Q: The target is an ABC transporter ATP-binding protein from Metamycoplasmataceae, possibly just one domain of it: MNKKIAQIIDFSKSYAKNDYAVKNINFDIYAGKFHAFIGSNGAGKTTTIKALVNAYEKWEGKILINNIENHYAQAKYKLGYMPENPIFPSNFTSYDYLYSFALLSGQKKDQAQENIKTLSDNLKIEELLYKKPHNFSSGQKKKILLAQSLINNPDLLVMDEPAANLDPNAREELFSVLNSLKDKGKTIFISTHELHEISRFVDFVTIIDKGTLIYTGEFKQDSKCDLNQFYFLKIKEFYDKKI

The starting design is a 94-residue minibinder: MSKFIEEVAEFIVNLVRYRDGAVSTAELKKWLKQLKKYFKRNPKLSFDDDDDDDDDDDYKRERKEDIMEEAVEFLQDKLDKNKDGKLSRRDLRH

Co-folded model of the target and the binder:
């Protein structure tokens, strides 16, 4: 009954001859659900996310978004991407930054202005719009990145470590906003190390380790198992089976 | 190339790599033209210092517009010379 909004099929990526960062990754992303993409640093999360948003020129396998291969622009029309490490030109205001993305998505001047106004109100960033994000705190920068990921009104949000370097209150605020977006029908696909804090929101989990898929499937937090416990259990089960 | 042009070029390269992987030269030129037009019409929302100096607004706006126009022309020239239809960080150097 769950509709697939994206499919990662036999995905592999190497940066050097025979040195695979990820190999033979297969999983699905389901519409309207909250997906956690979990693994240690260097496990292949960012590599997989960048391939999903088609940020690489060369990789193996197939990635579909809305049943369209992701090298076609039509596949990404309703995709929002929040990278881990953004580039804010030092003289751009937040408004300049957001407007640039709105225009690149094909929005006309009036549409871009209205969308920025709406996002600014919804995310409570009006006071940041005419300041330069190059100088912002990590929390303020993340708010501008979240606004950027939403500027084209996406159906699928792909986020790489959106909670990194945030204090606990800022992380809770971020995750609450993401859950609210899911409740409105958006699909959330997020990599994070904050497993305890997202556990109650997560519908599906995908785990990778050392470039290998460990688990992909449904998750429901209960009194016996939160997401952090689930993660370590699946890692242990996988490596116990390999021996 | 000025520090600003390098920052804008790096921003564009990351945009291209992240969003479509193959933004056509024509689409990127259209986008650069729209950005140039935006910065001509909205100097208060552009690259000015946060310190407000109302006495020189027209002068600062004209200078900023000249710098942005130079950046756009530089990038458009690199796009016109790019035979593979893609813009990379290497293409923006020499």
């Amino acid at each position: 009954m769950n509709k697939k909004i994206a499919q990662i099929i036999d995905f592999s990526k190497s940066y050097a001859k025979n040195d695979y960062a990820v190999k033979n990754i297969n999983f699905d992303i389901y519409a309207g659900k909250f997906h956690a993409f979990i693994g240690s640093n260097g496990a292949g999360k960012t590599t997989t996310i960048k391939a999903l948003v088609n940020a690489y020129e060369k990789w193996e396998g197939k990635i579909l978004i809305n049943n369209i291969e992701n090298h076609y622009a039509q596949a990404k029309y309703k995709l929002g991407y929040m990278p881990e490490n953004p580039i804010f030109p030092s003289n751009f205001t937040s408004y300049d930054y957001l407007y640039s993305f709105a225009l690149l998505s094909g929005q006309k001047k009036d549409q871009a202005q209205e969308n920025i106004k709406t996002l600014s109100d919804n995310l409570k960033i009006e006071e940041l719009l005419y300041k330069k994000p190059h100088n912002f705190s990590s929390g303020q920068k993340k708010k501008i990145l979240l606004a950027q990921s939403l500027i084209n009104n996406p159906d699928l949000l792909v986020m790489d470590e959106p909670a990194a370097n945030l204090d606990p209150n800022a992380r809770e605020e971020l995750f609450s906003v993401l859950n609210s977006l899911k409740d409105k029908g958006k699909t959330i696909f997020i990599s994070t190390h904050e497993l305890h804090e997202i556990s109650r929101f997560v519908d599906f989990v995908t785990i990778i380790d050392k470039g290998t898929l460990i688990y992909t499937g449904e998750f429901k937090q209960d009194s016996k198992c939160d997401l952090n416990q689930f993660y370590f259990l699946k890692i242990k089960e996988f490596y116990d089976k390999k021996i | 190339m000025s520090k600003f042009i390098e920052e804008v070029a790096e921003f564009i390269v990351n945009l291209v790599r992240y969003r479509d992987g193959a933004v056509s030269t024509a689409e990127l030129k259209k986008w650069l033209k729209q950005l140039k037009k935006y910065f001509k019409r909205n100097p208060k929302l552009s690259f000015d210092d946060d310190d407000d100096d109302d006495d020189d607004d027209d002068y600062k706006r004209e200078r900023k517009e000249d710098i942005m126009e130079e950046a756009v022309e530089f990038l458009q020239d690199k796009l016109d010379k790019n035979k593979d239809g893609k813009l990379s960080r290497r293409d923006l150097r020499h």

How does it sit on the target?

A: The prediction finds no reliable placement for it. All structures and outcomes here are computed, with no experimental check behind them.

Q: What does Y38H, in the binder's second helix, do?

A: Predicted affinity is about the same. Neither ring gives a well-defined complex, so the starting design remains the current lead.

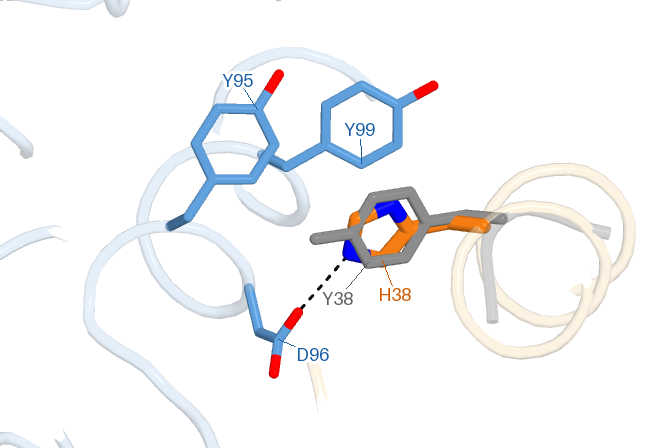
Y38H near target Y95, D96 and Y99, with the old side chain gray, the new one orange and target residues blue. The close-ups each come from a single predicted structure, whose polar contacts are dashed; the text goes by what most predictions agree on, which may be fewer bonds.

Q: And L45V, in a binder loop?

A: It is predicted to be harmless. The smaller side chain leaves the placement uncertain and is not kept.

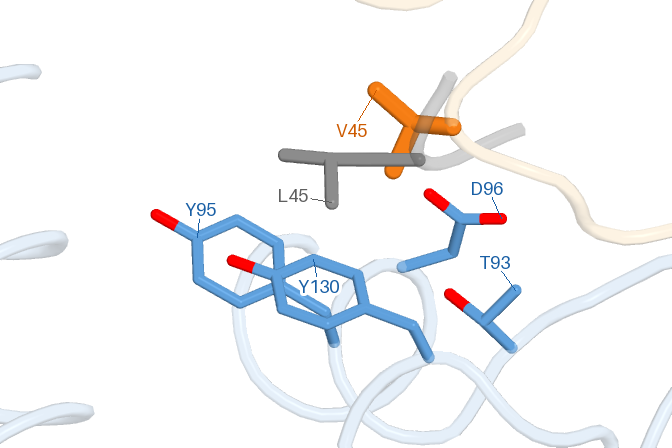
L45V near target T93, Y95, D96 and Y130.

Q: What about L45I?

A: The calculation is again indifferent. Moving the side chain's branch point does not settle the binder, so leucine stays.

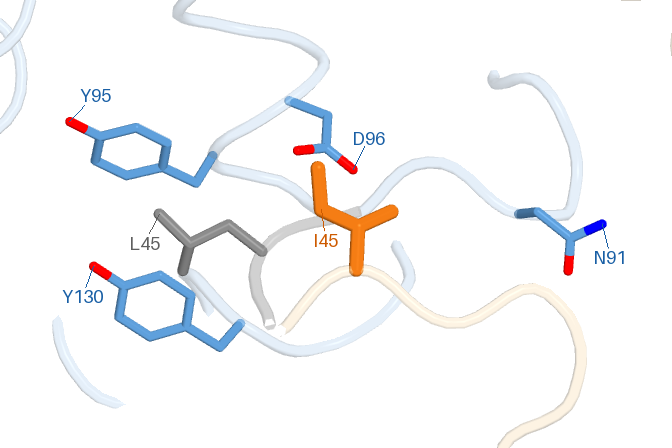
L45I near target N91, Y95, D96 and Y130.

Q: Suppose F11L, L15G and Y18R, in the first helix, come with L45V?

A: The set is disfavored by the calculation and dropped. Losing hydrophobic bulk and putting flexible glycine in a helix could both hurt, but there is no trustworthy pose to check against.

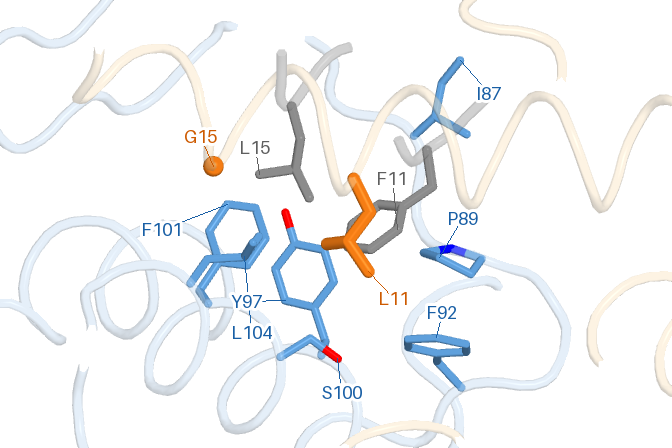
F11L and L15G near target P89, F92, F101 and L104.

Q: How do the loop edits S88T and R89H fare?

A: Predicted affinity increases, and the pair enters the current lead. The binder now has a defined placement, yet T88 only grazes target E57 and H89 has no consistent partner, so their contacts do not explain the gain.

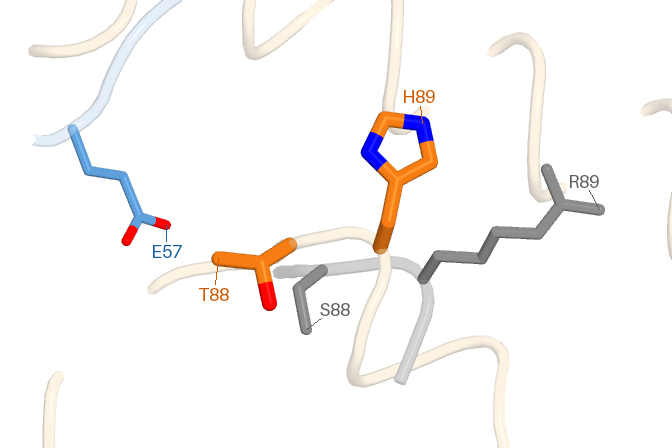
S88T and R89H with target E57.

Q: What comes of L15V, A22E, W31N and Y59E together?

A: Predicted affinity hardly moves, and none is kept. In the first helix, V15 retains target F101 and L104 but loses S100. In the following loop, E22 loses target A73. In the second helix, N31 retains target L104 but loses L103. Loop position 59 has no regular partner either way. Gains and losses may cancel.

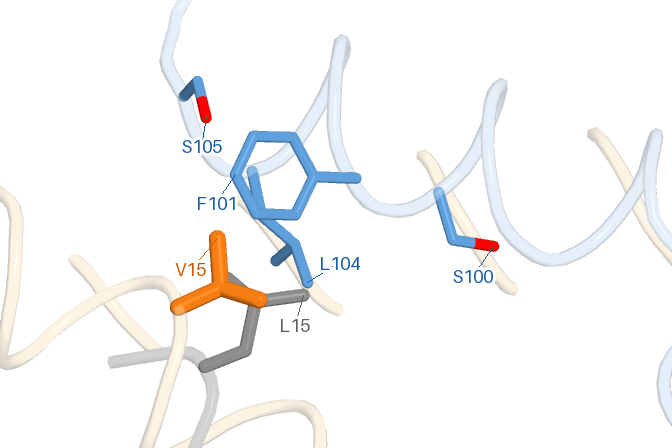
L15V near target S100, F101, L104 and S105.

Q: And W31N alone?

A: It is favored by the calculation and joins the current lead. Tryptophan lay against target L103 and L104; asparagine still touches L103 and hydrogen-bonds to its backbone. Binder I12 and L32 now reach target L104, suggesting that a small polar group here makes room for neighbors.

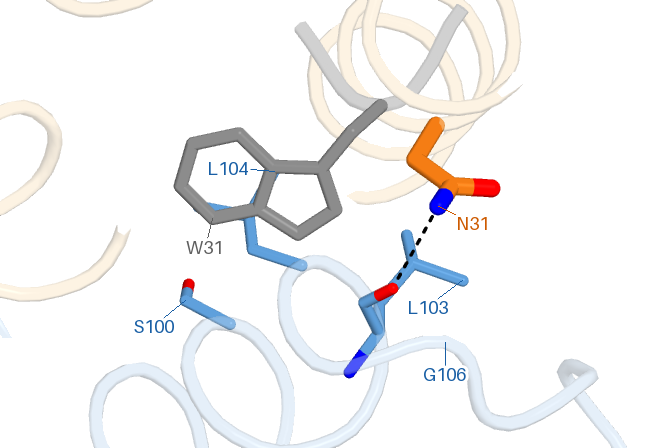
W31N near target L103, L104 and G106.

Q: What happens with Y18F, in the first helix?

A: Predicted affinity decreases, so tyrosine stays. It rests on target A55 and Y81, while phenylalanine meets V53, L79 and Y81. The site may prefer a ring with a polar group, though these contacts do not establish that.

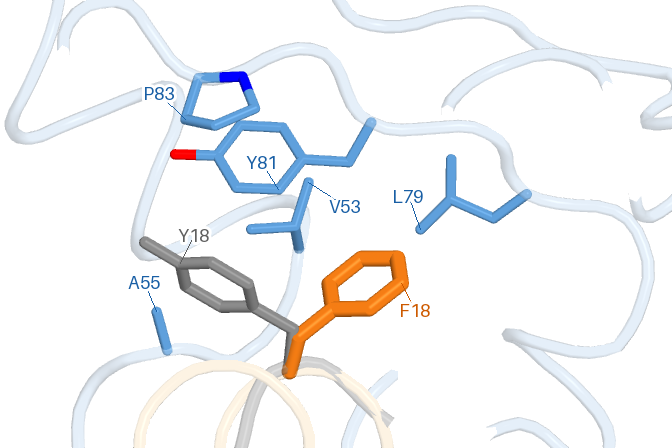
Y18F near target V53, A55, L79 and Y81.

Q: And R19F, next door?

A: It is predicted to be harmful and is set aside. Arginine hydrogen-bonds to the backbone of target K76 and L79; phenylalanine instead leans on F101, L104 and S105. Binder I12 and L35 also lose target L104. In this setting, the new packing apparently fails to repay the losses.

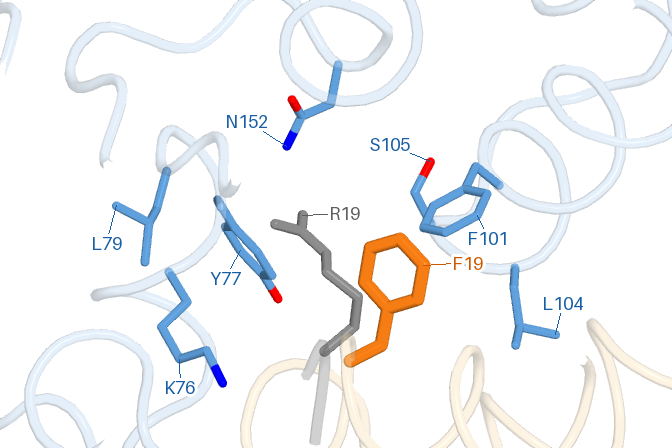
R19F near target K76, L79, F101, L104 and S105.

Q: What does the loop edit L92F do?

A: Predicted affinity decreases sharply, and leucine stays. Neither side chain engages the target consistently. Binder R19 loses its bond to target L79 and gains contact with S105, but that hardly explains so large a drop.

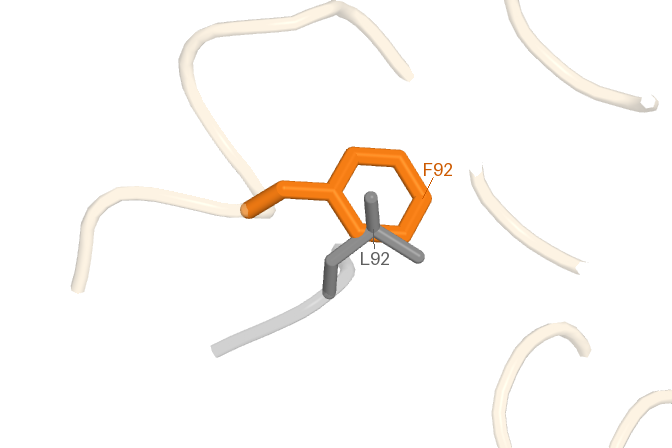
L92F, with no target residue close enough to draw.

Q: How about A22D, in the loop after the first helix?

A: The calculation strongly disfavors it, and it is discarded. Alanine just brushes target A73 and Y77; with aspartate, the placement becomes uncertain. Charge may suit this spot poorly, although the earlier set containing A22E was neutral overall.

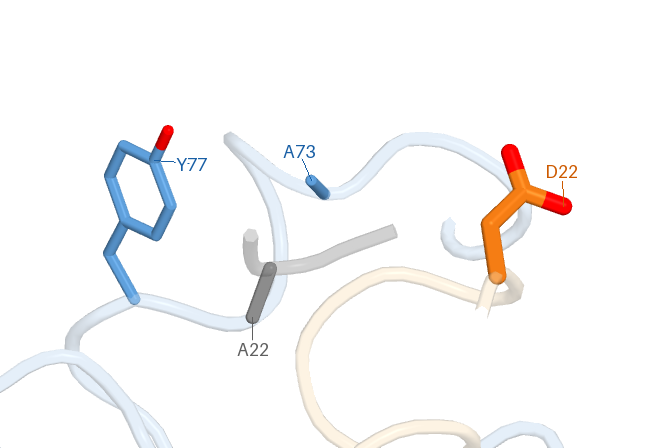
A22D laid onto the earlier design's pose, near target A73 and Y77.

Q: What of F11Y with Y18G?

A: Predicted affinity decreases greatly, so neither is kept. Binder F11 sat against target P89, F92, Y97 and S100, and Y18 against A55 and Y81. Now no reliable pose remains. Either a hydroxyl in a largely hydrophobic site or the missing ring at 18 could be responsible.

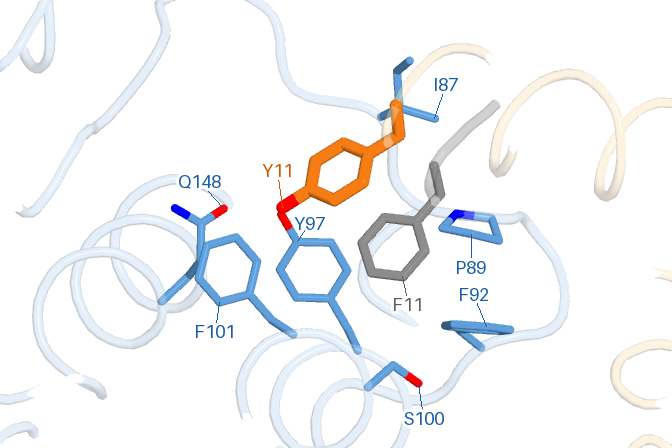
F11Y laid onto the earlier design's pose, near target P89, F92, Y97 and S100.

Q: What does L15V do by itself?

A: It is strongly favored by the calculation and enters the current lead. Valine touches target F101 and L104, just as leucine did, while binder R19 gains target S105 and binder L32 loses target L104. A shorter side chain may seat the helix better, but the contacts do not account for the size of the gain.

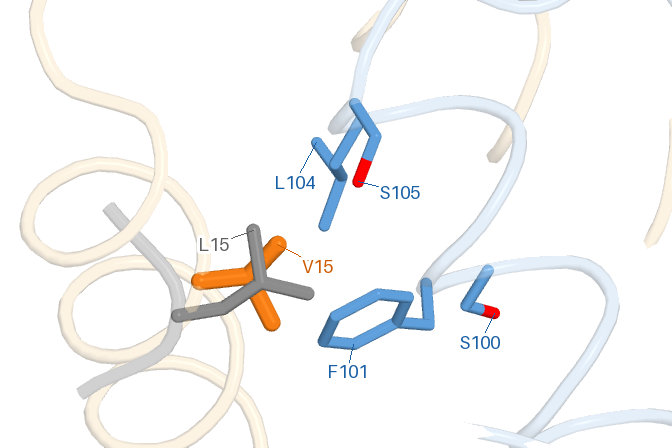
L15V near target F101, L104 and S105.

Q: And I5V, Y18W, R19F and D58E together?

A: The set is predicted to be helpful, and all four are carried forward. Tyrosine 18 had been hydrogen-bonding to the backbone of target L79 and Y81 and touching Y81 and F101. Tryptophan spreads over target V53, K76, L79 and Y81, and its own backbone bonds to K76. Binder F19 trades arginine's bond to K76 for packing on target Y77 and F101, keeping S105. Positions 5 and 58 have no lasting contacts, while binder D48 gains a salt bridge to target K132. No single edit can take the credit, and R19F, disfavored alone earlier, may depend on its neighbors.

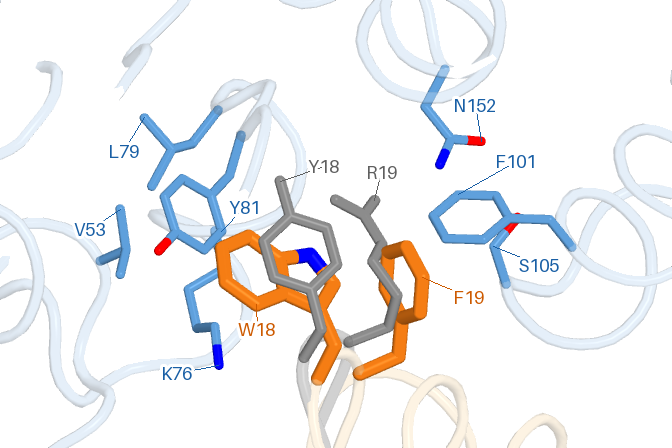
Y18W and R19F near target V53, K76, L79, Y81, F101 and S105.

Q: What follows from W18F?

A: Predicted affinity decreases, so tryptophan stays. Phenylalanine keeps target V53 and Y81 but loses K76 and L79. The binder shifts, and its D48 salt bridge disappears. The larger ring probably helps fix the helix in place.

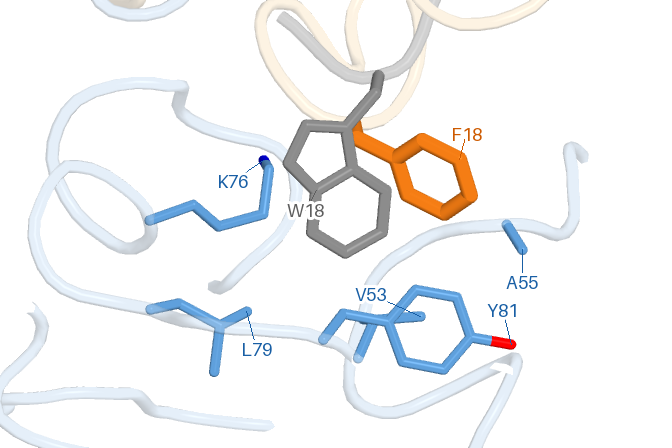
W18F near target V53, K76, L79 and Y81.

Q: How does E27K, in the second helix, fare?

A: It is predicted to be very harmful and is left out. Glutamate had no regular partner, whereas lysine touches target G106 and bonds to its backbone, so the contacts do not explain the loss. The charge reversal might be costly near a lysine-rich target.

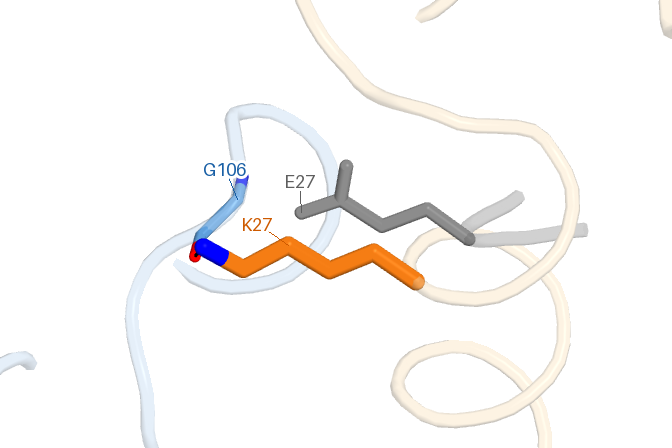
E27K near target G106.

Q: And E10R, in the first helix?

A: The calculation finds little difference, and glutamate stays. Arginine gives up the contact with target I87, and binder D48 and D50 lose their salt bridges to target K132, suggesting that these contacts are dispensable.

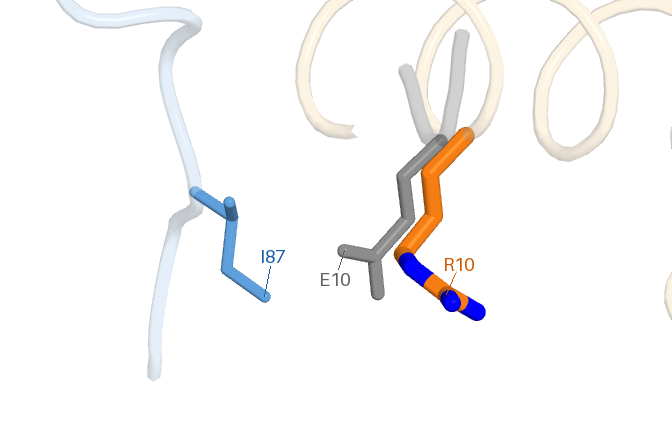
E10R near target I87.

Q: What about F19Y with L28I, L32E and Y38F in the second helix?

A: The set is heavily disfavored by the calculation and dropped. The binder adopts another pose. Its Y19 makes a backbone bond to target K76 but loses the packing on Y77, F101 and S105. Positions 28 and 32 lose their faint touch on target L104. Binder Y38 lay on target Y95, D96 and Y99, hydrogen-bonding to D96; F38 holds none of them. The blame cannot be divided among the edits.

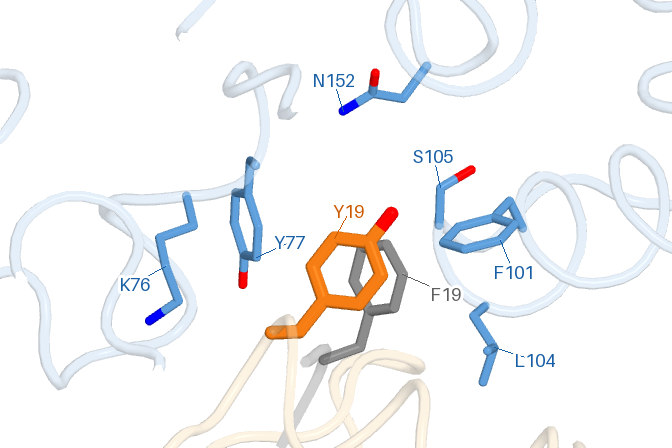
F19Y near target K76, Y77, F101 and S105.

Q: Which design comes out best overall?

A: The one carrying I5V, L15V, Y18W, R19F, W31N, D58E, S88T and R89H. Its predicted affinity is far above the start's, and its interface is modelled with confidence.

Its sequence is: MSKFVEEVAEFIVNVVRWFDGAVSTAELKKNLKQLKKYFKRNPKLSFDDDDDDDDDDEYKRERKEDIMEEAVEFLQDKLDKNKDGKLTHRDLRH

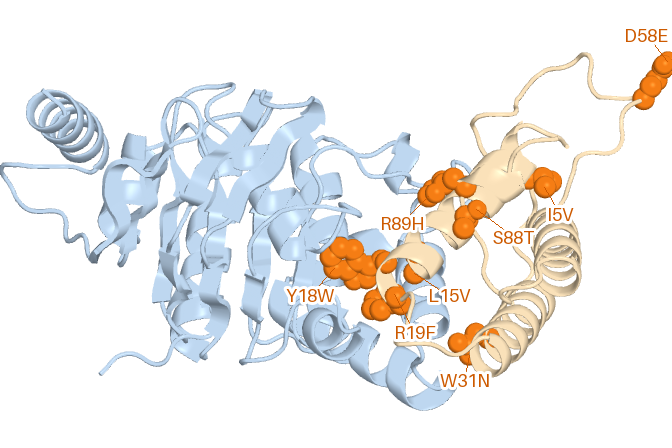
The final complex, with the target pale blue, the binder pale orange and side chains that differ from the start as orange spheres.

Q: So what does this target want from a binder?

A: The predictions favor a helix with a hydrophobic face. Binder V8 and F11 cover target P89 and F92, with F11 extending to Y97 and F101. Compact valine at 15 meets target F101 and L104, and a large aromatic at 18, tryptophan in the best design, spans target V53, K76, L79 and Y81. Phenylalanine at 19 is favored only in combination, and a small, uncharged residue suits 22.

On the second helix, the predictions favor asparagine at 31, bonding to the backbone of target L103. Binder L35 covers target L104, and binder Y38 and K64 make polar contacts with target D96, though those roles rest mainly on the modelled structure.

The calculations argue against phenylalanine at 18 or 92, aspartate at 22 and lysine at 27, and, less certainly, against glycine in the first helix. They also caution against judging an edit by its own contacts, since adding a hydrogen bond can accompany a large predicted loss.